Researcher: The target is a Nudix hydrolase domain-containing protein from Pseudomonadota.

Target sequence: MTAIKTKALCIFRYQDKVLLSQGYDPSTDETYFRPIGGGIEFGETSRQAVEREVFEEIDQQMTDAKLLCVLENLFSFDGQPGHEIVFVYEAKFMDETLYKQPEIQGRESTGLSYIARWLSEEQITLKQYPVYPKGIEYWLFK

Starting minibinder sequence: NERLIRQLRQLIALTQQLLAEGKQSPAHMRTMRNYLESLQQGLELVQQSGDFDIRRQAHNAVFVVKEFLQRNIPEARPVLRRMQ

Backbone model:
């Protein structure tokens, strides 16, 4: 049951903040953050995937999508190994009212709920929040 | 895995009870119905799969619902405090 997964994630920026989904790791008892996105499906490009995932999860369209990097993410979560190839995009929301919402309700493709929040680099650093995938921090606040 | 399943079941039961009582605002009732759907989906998926994405998503769903109830539904707070 250990497969290499392919993911597409998108960084949205506004002023000094980026939009990140909030998670909880029970093994470390820590809140962590990552950009919104999800799995790449058979037959679609990473750009198509990230556009589809953002629409499915938070009901938003993006503009100006640009591929920033591809990251190899090898990790452990809840005692199990994970391995992902992650295409990281940046983009802008077509609907500008989202930039004024401190919390955005999201639903994974599976239907499971999550919350995304606008966070500054200072907030992440002072609270020592882990951000994922490893390497993403170089791209978040550029 | 047993702890996550227990938490999902406890939150499902609490949310069902609160919905049945019908005492919350229409907006909160809508949110609770949506969250109940999410928890029920999470319970099914976790029982069928050991996949890390499923487990992560289910833990996040538990967190989201607990946070909502804690912040907005005072009657839920004693039950949330006692959850294992």
């Amino acid at each position: 049951m250990t497969a290499i997964k392919t993911k597409a994630l998108c960084i949205f920026r506004y002023q000094d903040k980026v939009l990140l989904s909030q998670g909880y790791d029970p093994s470390t008892d820590e809140t962590y953050f990552r950009p919104i996105g999800g799995g790449i499906e058979f037959g679609e490009t990473s750009r198509q995937a990230v556009e589809r995932e953002v629409f499915e999860e938070i009901d938003q369209q993006m503009t100006d999508a640009k591929l920033l990097c591809v990251l190899e993410n090898l990790f452990s979560f809840d005692g199990q190994p994970g391995h992902e190839i992650v295409f990281v995009y940046e983009a802008k929301f077509m609907d500008e009212t989202l930039y004024k919402q401190p919390e955005i309700q999201g639903r994974e493709s599976t239907g499971l709920s999550y919350i995304a929040r606008w966070l500054s680099e200072e907030q992440i650093t002072l609270k020592q929040y882990p951000v994922y995938p490893k390497g993403i921090e170089y791209w978040l606040f550029k | 895995n047993e702890r996550l399943i227990r938490q999902l079941r406890q939150l499902i039961a609490l949310t069902q009870q609160l919905l049945a009582e019908g005492k919350q605002s229409p907006a909160h009732m809508r949110t609770m119905r949506n969250y109940l759907e999410s928890l029920q989906q999470g319970l099914e998926l976790v029982q069928q799969s050991g996949d890390f994405d499923i487990r992560r998503q289910a833990h996040n769903a538990v967190f989201v619902v607990k946070e909502f109830l804690q912040r907005n539904i005072p009657e839920a707070r004693p039950v949330l405090r006692r959850m294992q």

Modeller: The structures and binding effects are computed, not measured, and may be mistaken.

Researcher: What does A61->L + F63->H do to the binder?

Modeller: It outperforms the starting design in silico and becomes the baseline. Both sites are on helix 3. Alanine at 61 meets target L112, while the longer leucine also reaches S113. Position 63 moves from target Q22 to Y24, and binder S38 and N60 gain hydrogen bonds to the target's backbone. A closer fit may explain the gain, though neither mutation is isolated.

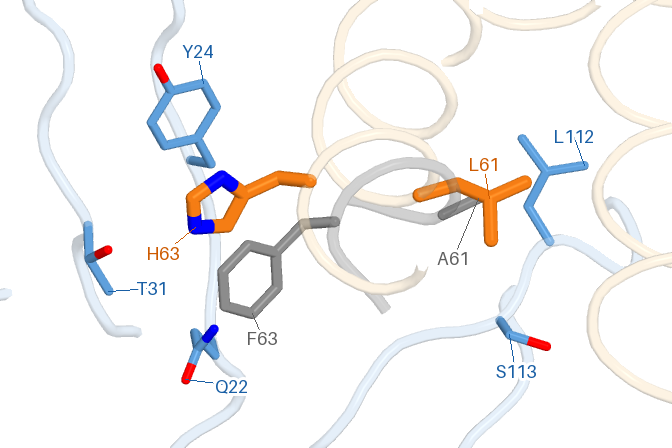
A61->L + F63->H near target Q22, Y24, L112 and S113, with old side chains gray, new ones orange and target residues blue. The close-ups each come from a single predicted structure, whose polar contacts are dashed; some don't hold up in repeat predictions, and the text doesn't count them.

Researcher: And S38->A + R55->L + N60->Y?

Modeller: That is computed to be strongly unfavorable. On helix 2, alanine gives up serine's hydrogen bonds to target G111 and S113. On helix 3, leucine cannot keep arginine's salt bridge to target D78. Tyrosine at 60 lies against target Q22, G23, Y24 and Y114, but loses asparagine's backbone bonds. The added surface probably cannot repay those polar losses.

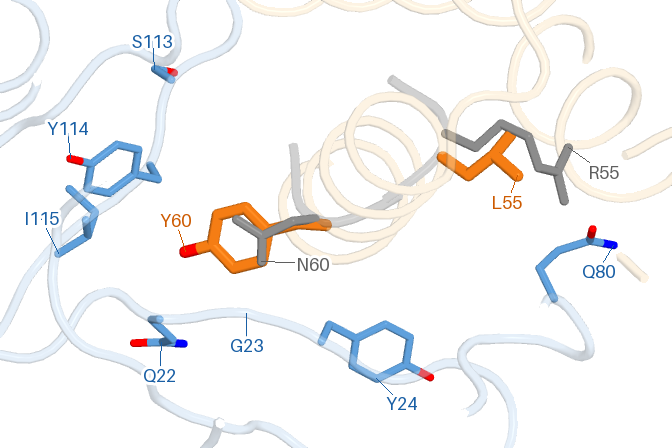
N60->Y and R55->L with target Q22, G23, Y24, Q80 and Y114.

Researcher: How does Y35->M + Q41->R + H63->F fare?

Modeller: It underperforms badly in silico. Y35, on helix 2, hydrogen-bonds to target Q105 and rests against S113, whereas methionine finds no lasting partner. R41 keeps target L112 and adds a bond to the T110 backbone, and F63 still meets Y24. That leaves the missing tyrosine as the likeliest cause.

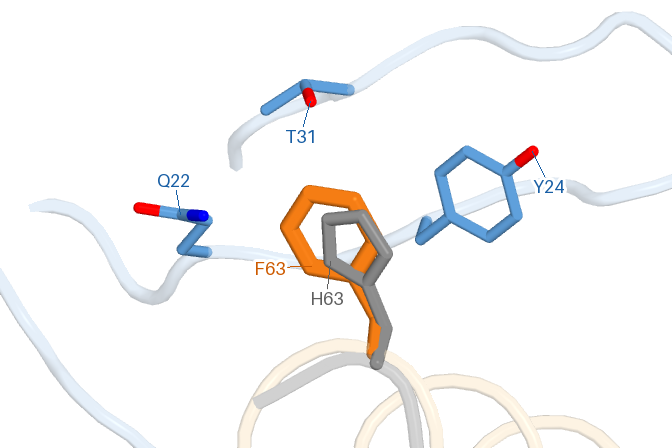
H63->F beside target Q22, Y24 and T31.

Researcher: What about Y35->R + H59->V?

Modeller: This mutant falls far below the baseline in silico. R35 hydrogen-bonds to target S113 but loses Q105. On helix 3, V59 touches target P26 and F77 but cannot make histidine's hydrogen bond to D78. The bridge from binder R55 to target D78 goes too, so both helices may be less well anchored.

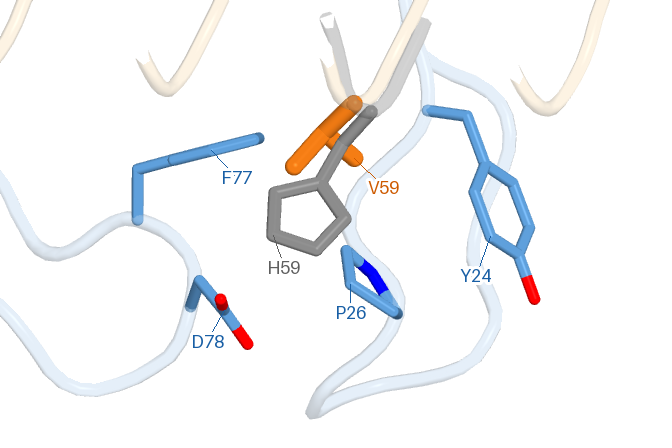
H59->V with target Y24, P26, F77 and D78.

Researcher: What happens with L61->V + H63->F?

Modeller: The pair is computed to be unfavorable. Valine keeps target L112 but no longer reaches S113, and binder N60 loses its contacts with target G23 and the Y24 backbone. Since F63 retains Y24, I suspect the shorter side chain at 61.

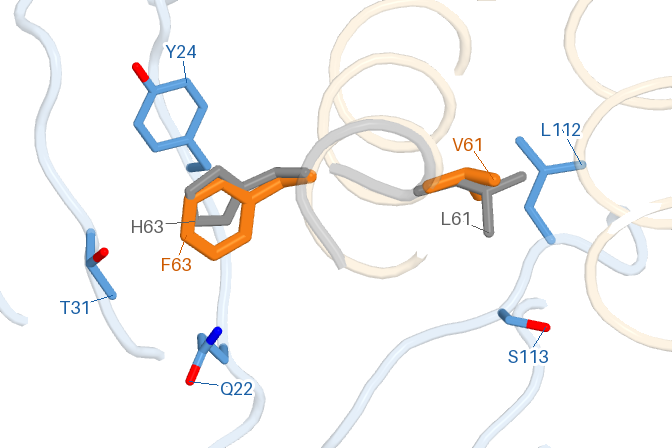
H63->F + L61->V near target Y24, L112 and S113.

Researcher: And R56->Y + N60->T, both on helix 3?

Modeller: They underperform in silico. R56 sits close to the like charges of target K7 and R34, but also bridges to E108. Tyrosine removes both the repulsion and the bridge, settling against target Y32, R34 and F77. Threonine keeps target G23 but loses the backbone bonds to Q22 and Y24. The lost bonds may outweigh the relief.

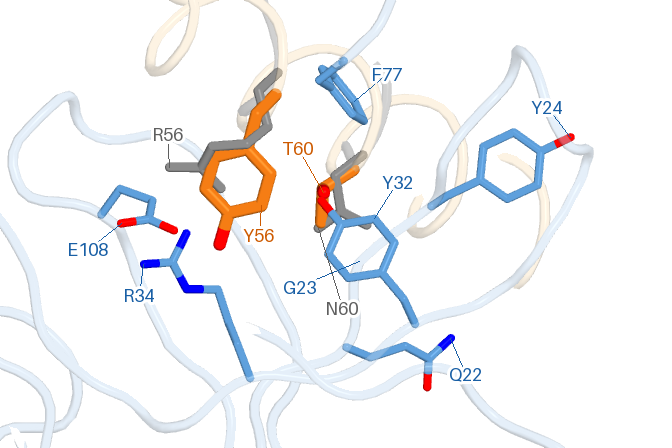
R56->Y + N60->T among target Q22, G23, Y24, Y32, R34, F77 and E108.

Researcher: What comes of Y35->E + E37->H + R56->E?

Modeller: The computed effect is very unfavorable. E56 looks well matched, with a salt bridge to target R34 and a hydrogen bond to Y32. On helix 2, however, neither E35 nor H37 holds a contact, and binder S38 loses its bonds to the target backbone. Any benefit at 56 is probably swamped.

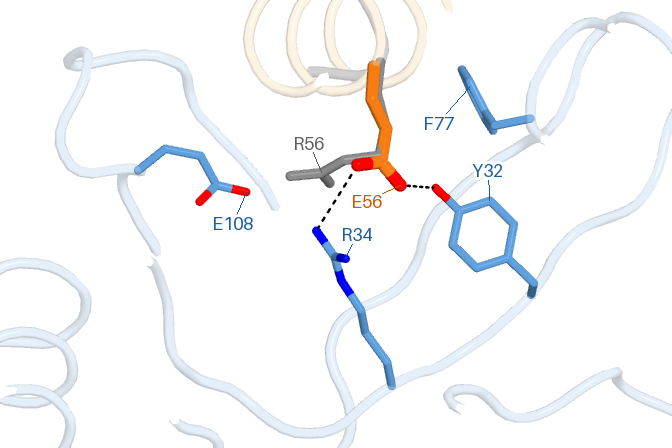
R56->E with target Y32, R34, F77 and E108.

Researcher: How about S49->D + H63->F + V64->I?

Modeller: It is about level with the baseline in silico, so it is not kept. Loop position 49 stays clear of the target, and F63 meets target Y24 as histidine does. V64 only grazes target I115, while isoleucine spans S113, Y114 and I115 without a net gain. Either ring seems acceptable at 63, unless the mutations offset each other.

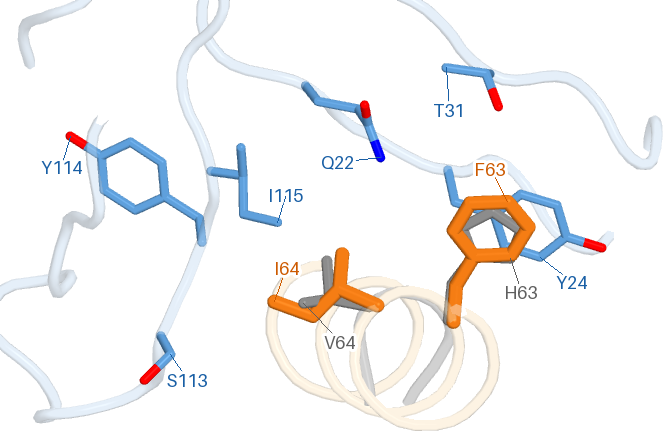
H63->F + V64->I near target Y24, S113, Y114 and I115.

Researcher: What does Y35->R + L45->W + H63->L give?

Modeller: It underperforms severely in silico, and the binder cannot be placed reliably, so there are no new contacts to interpret. The original side chains meet target Q105 and S113 from position 35, T110 from 45 and Y24 from 63. Which change matters most is unclear.

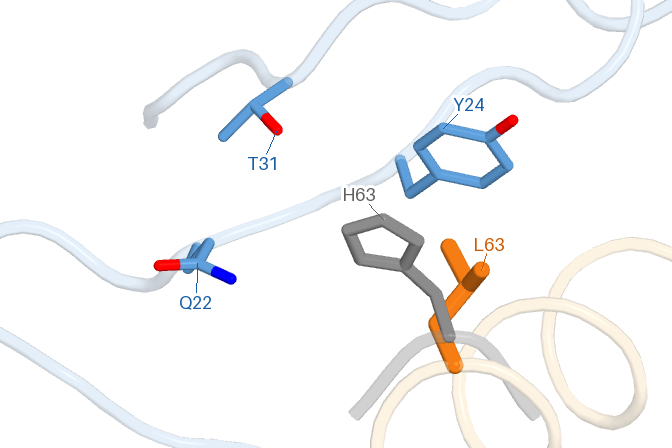
H63->L beside target Q22, Y24 and T31, with the mutant laid onto the baseline's pose.

Researcher: And Q57->Y + N60->V + E67->Y?

Modeller: That is computed to be highly unfavorable, with the binding arrangement again uncertain. In the baseline, these helix 3 residues hydrogen-bond to the target: Q57 to T110, N60 to the Q22 and Y24 backbone, and E67 to Q22. Bulky rings and a nonpolar valine plausibly disrupt that network.

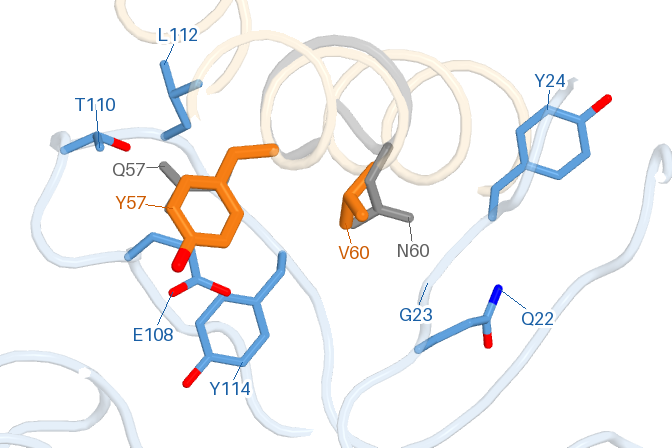
N60->V and Q57->Y with target Q22, G23, Y24, E108, T110 and L112.

Researcher: What is the effect of N34->S + G50->D + F52->M?

Modeller: This mutant outperforms the baseline in silico and replaces it, carrying L61 and H63 along. On helix 2, S34 keeps its backbone bond to target R107 and adds another through its hydroxyl. On helix 3, F52 touches target F75 and F77, whereas flexible methionine lies along F75, Q80, P81 and G82. D50, in the loop, has no persistent target partner. The new bond and the repacking could each contribute.

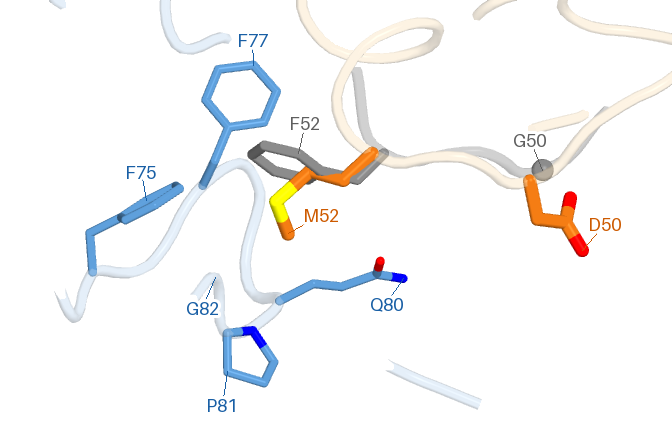
F52->M and G50->D near target F75, F77, Q80, P81 and G82.

Researcher: How does S38->I + H63->L compare with that baseline?

Modeller: It underperforms in silico. Isoleucine leans on target L112 but cannot make serine's hydrogen bonds to G111 and S113, and binder S34 lets go of target R107. L63 still meets target Y24 and adds G23. As with alanine at 38, the missing hydroxyl is a plausible cause.

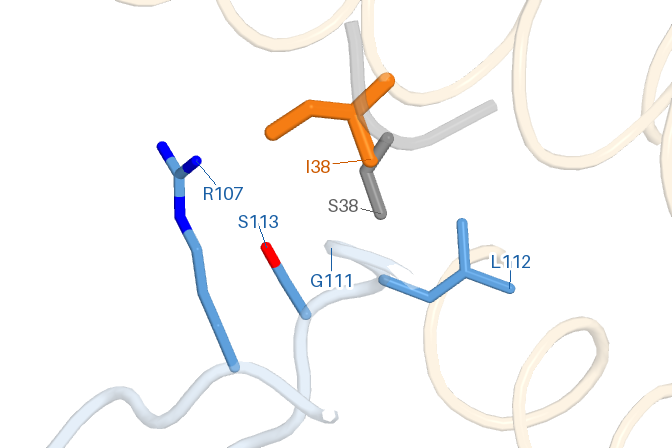
S38->I among target R107, G111, L112 and S113.

Researcher: What about Q41->I + R55->D + Q57->S?

Modeller: The combination is computed to be unfavorable. I41 keeps target L112. Aspartate at 55 loses the bridge to target D78 and the hydrogen bond to Q80, and brings negative charge toward an acidic site. S57 bonds to target E108 but gives up T110 and L112. New salt bridges elsewhere apparently fail to compensate.

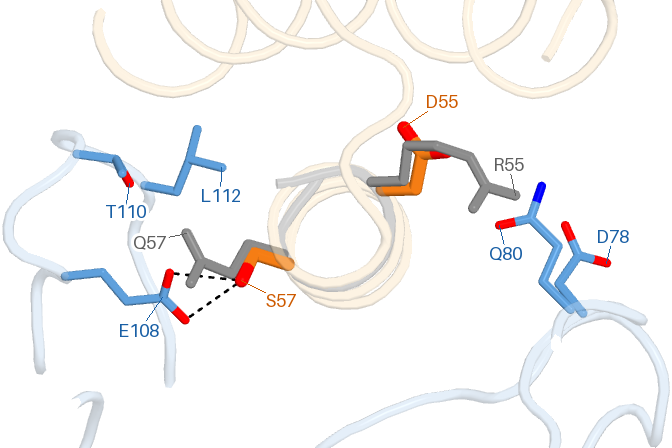
Q57->S and R55->D with target D78, Q80, E108, T110 and L112.

Researcher: And N60->D + L61->F?

Modeller: In silico it underperforms by a wide margin. D60 loses the bond to the target Q22 backbone but keeps Y24, and gains a hydrogen bond to Y32 and a bridge to R34. F61 adds target L112 to its S113 contact. These local contacts hardly explain the drop. Binder S34 and Y35 lose target R107 and S113, so perhaps the larger ring crowds helix 2.

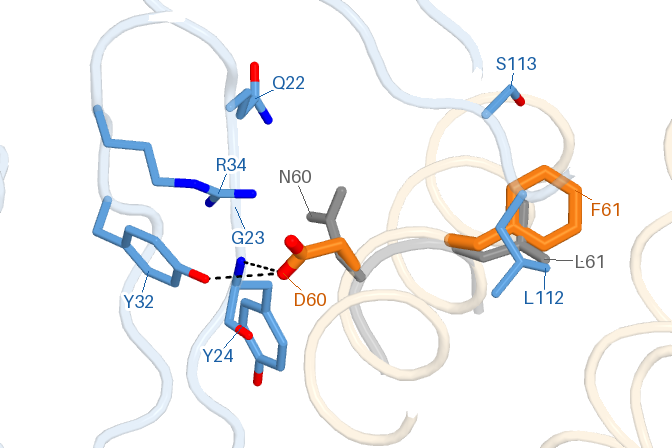
N60->D + L61->F near target Q22, Y24, Y32, R34, L112 and S113.

Researcher: What does Y35->K + H63->A do?

Modeller: It is computed to be markedly unfavorable. Lysine loses tyrosine's contact with target S113, and alanine only brushes Y24. The binder shifts: its S34 and E37 leave target R107, while its L8, R9 and I12 meet target T110. The two rings may help hold the original orientation.

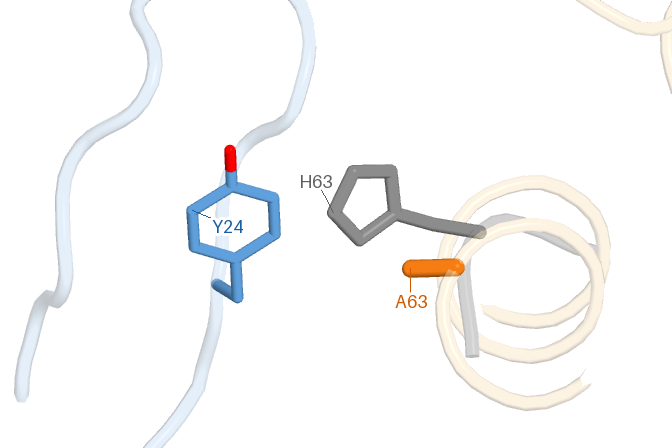
H63->A beside target Y24, with the baseline binder laid onto the new pose.

Researcher: How does S34->E + L45->E turn out?

Modeller: It heavily underperforms in silico. S34's bonds to target R107 and L45's contact with T110 vanish, and neither glutamate finds a stable partner, even though R107 is positive. The binder again moves to bring its L8, R9 and I12 against target T110. Helix 2 may need the compact hydroxyl, the nonpolar contact or both.

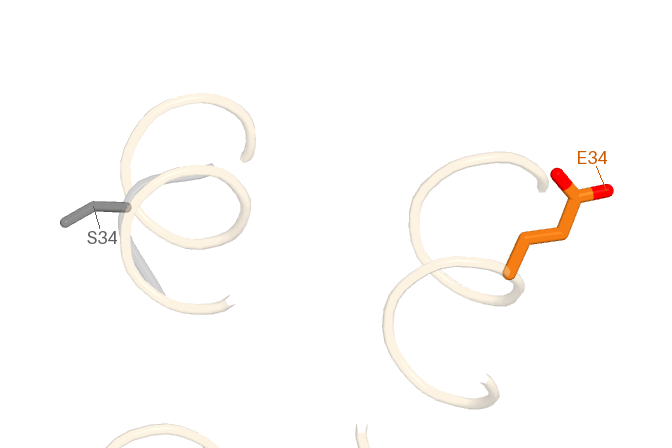
S34->E, with the baseline binder laid onto the new pose and no target residue close enough to be drawn.

Researcher: Which design is best overall?

Modeller: The one carrying N34->S + G50->D + F52->M + A61->L + F63->H, which far outperforms the start in silico and has a confidently predicted interface.

Its sequence is: NERLIRQLRQLIALTQQLLAEGKQSPAHMRTMRSYLESLQQGLELVQQSDDMDIRRQAHNLVHVVKEFLQRNIPEARPVLRRMQ

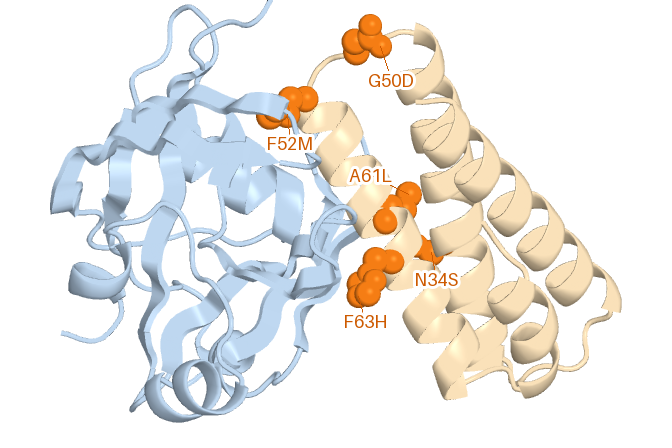
The final complex, with the target pale blue, the binder pale orange and side chains that differ from the start as orange spheres.

Researcher: What does this target want from a binder?

Modeller: The predictions favor two helices that combine well-placed hydrogen bonds with moderate nonpolar packing. Every mutant changes several residues, so individual preferences are inferences.

On binder helix 2, they favor small hydroxyl side chains at 34 and 38, bonding to target R107 and to G111 and S113, respectively. Tyrosine at 35 rests on target S113, and every mutant replacing it is computed to be much worse. Binder E37 pairs with target R107, while binder Q41 and L45 cover target L112 and T110.

On binder helix 3, they favor flexible methionine at 52 near target F75, a positive charge at 55 for target D78, and glutamine at 57 for target T110. Histidine at 59 lies by target P26 and F77, and asparagine at 60 bonds to the target's Q22 and Y24 backbone. Position 61 seems to suit leucine over smaller or bulkier side chains, and 63 a ring against target Y24. Binder D51 and D53 complement target K5, with D53 also reaching K7.

The predictions argue against removing Y35, trading the hydrogen bonds at 38 and 60 for nonpolar surface, or adding charged pairs at the expense of helix 2's contacts with the target.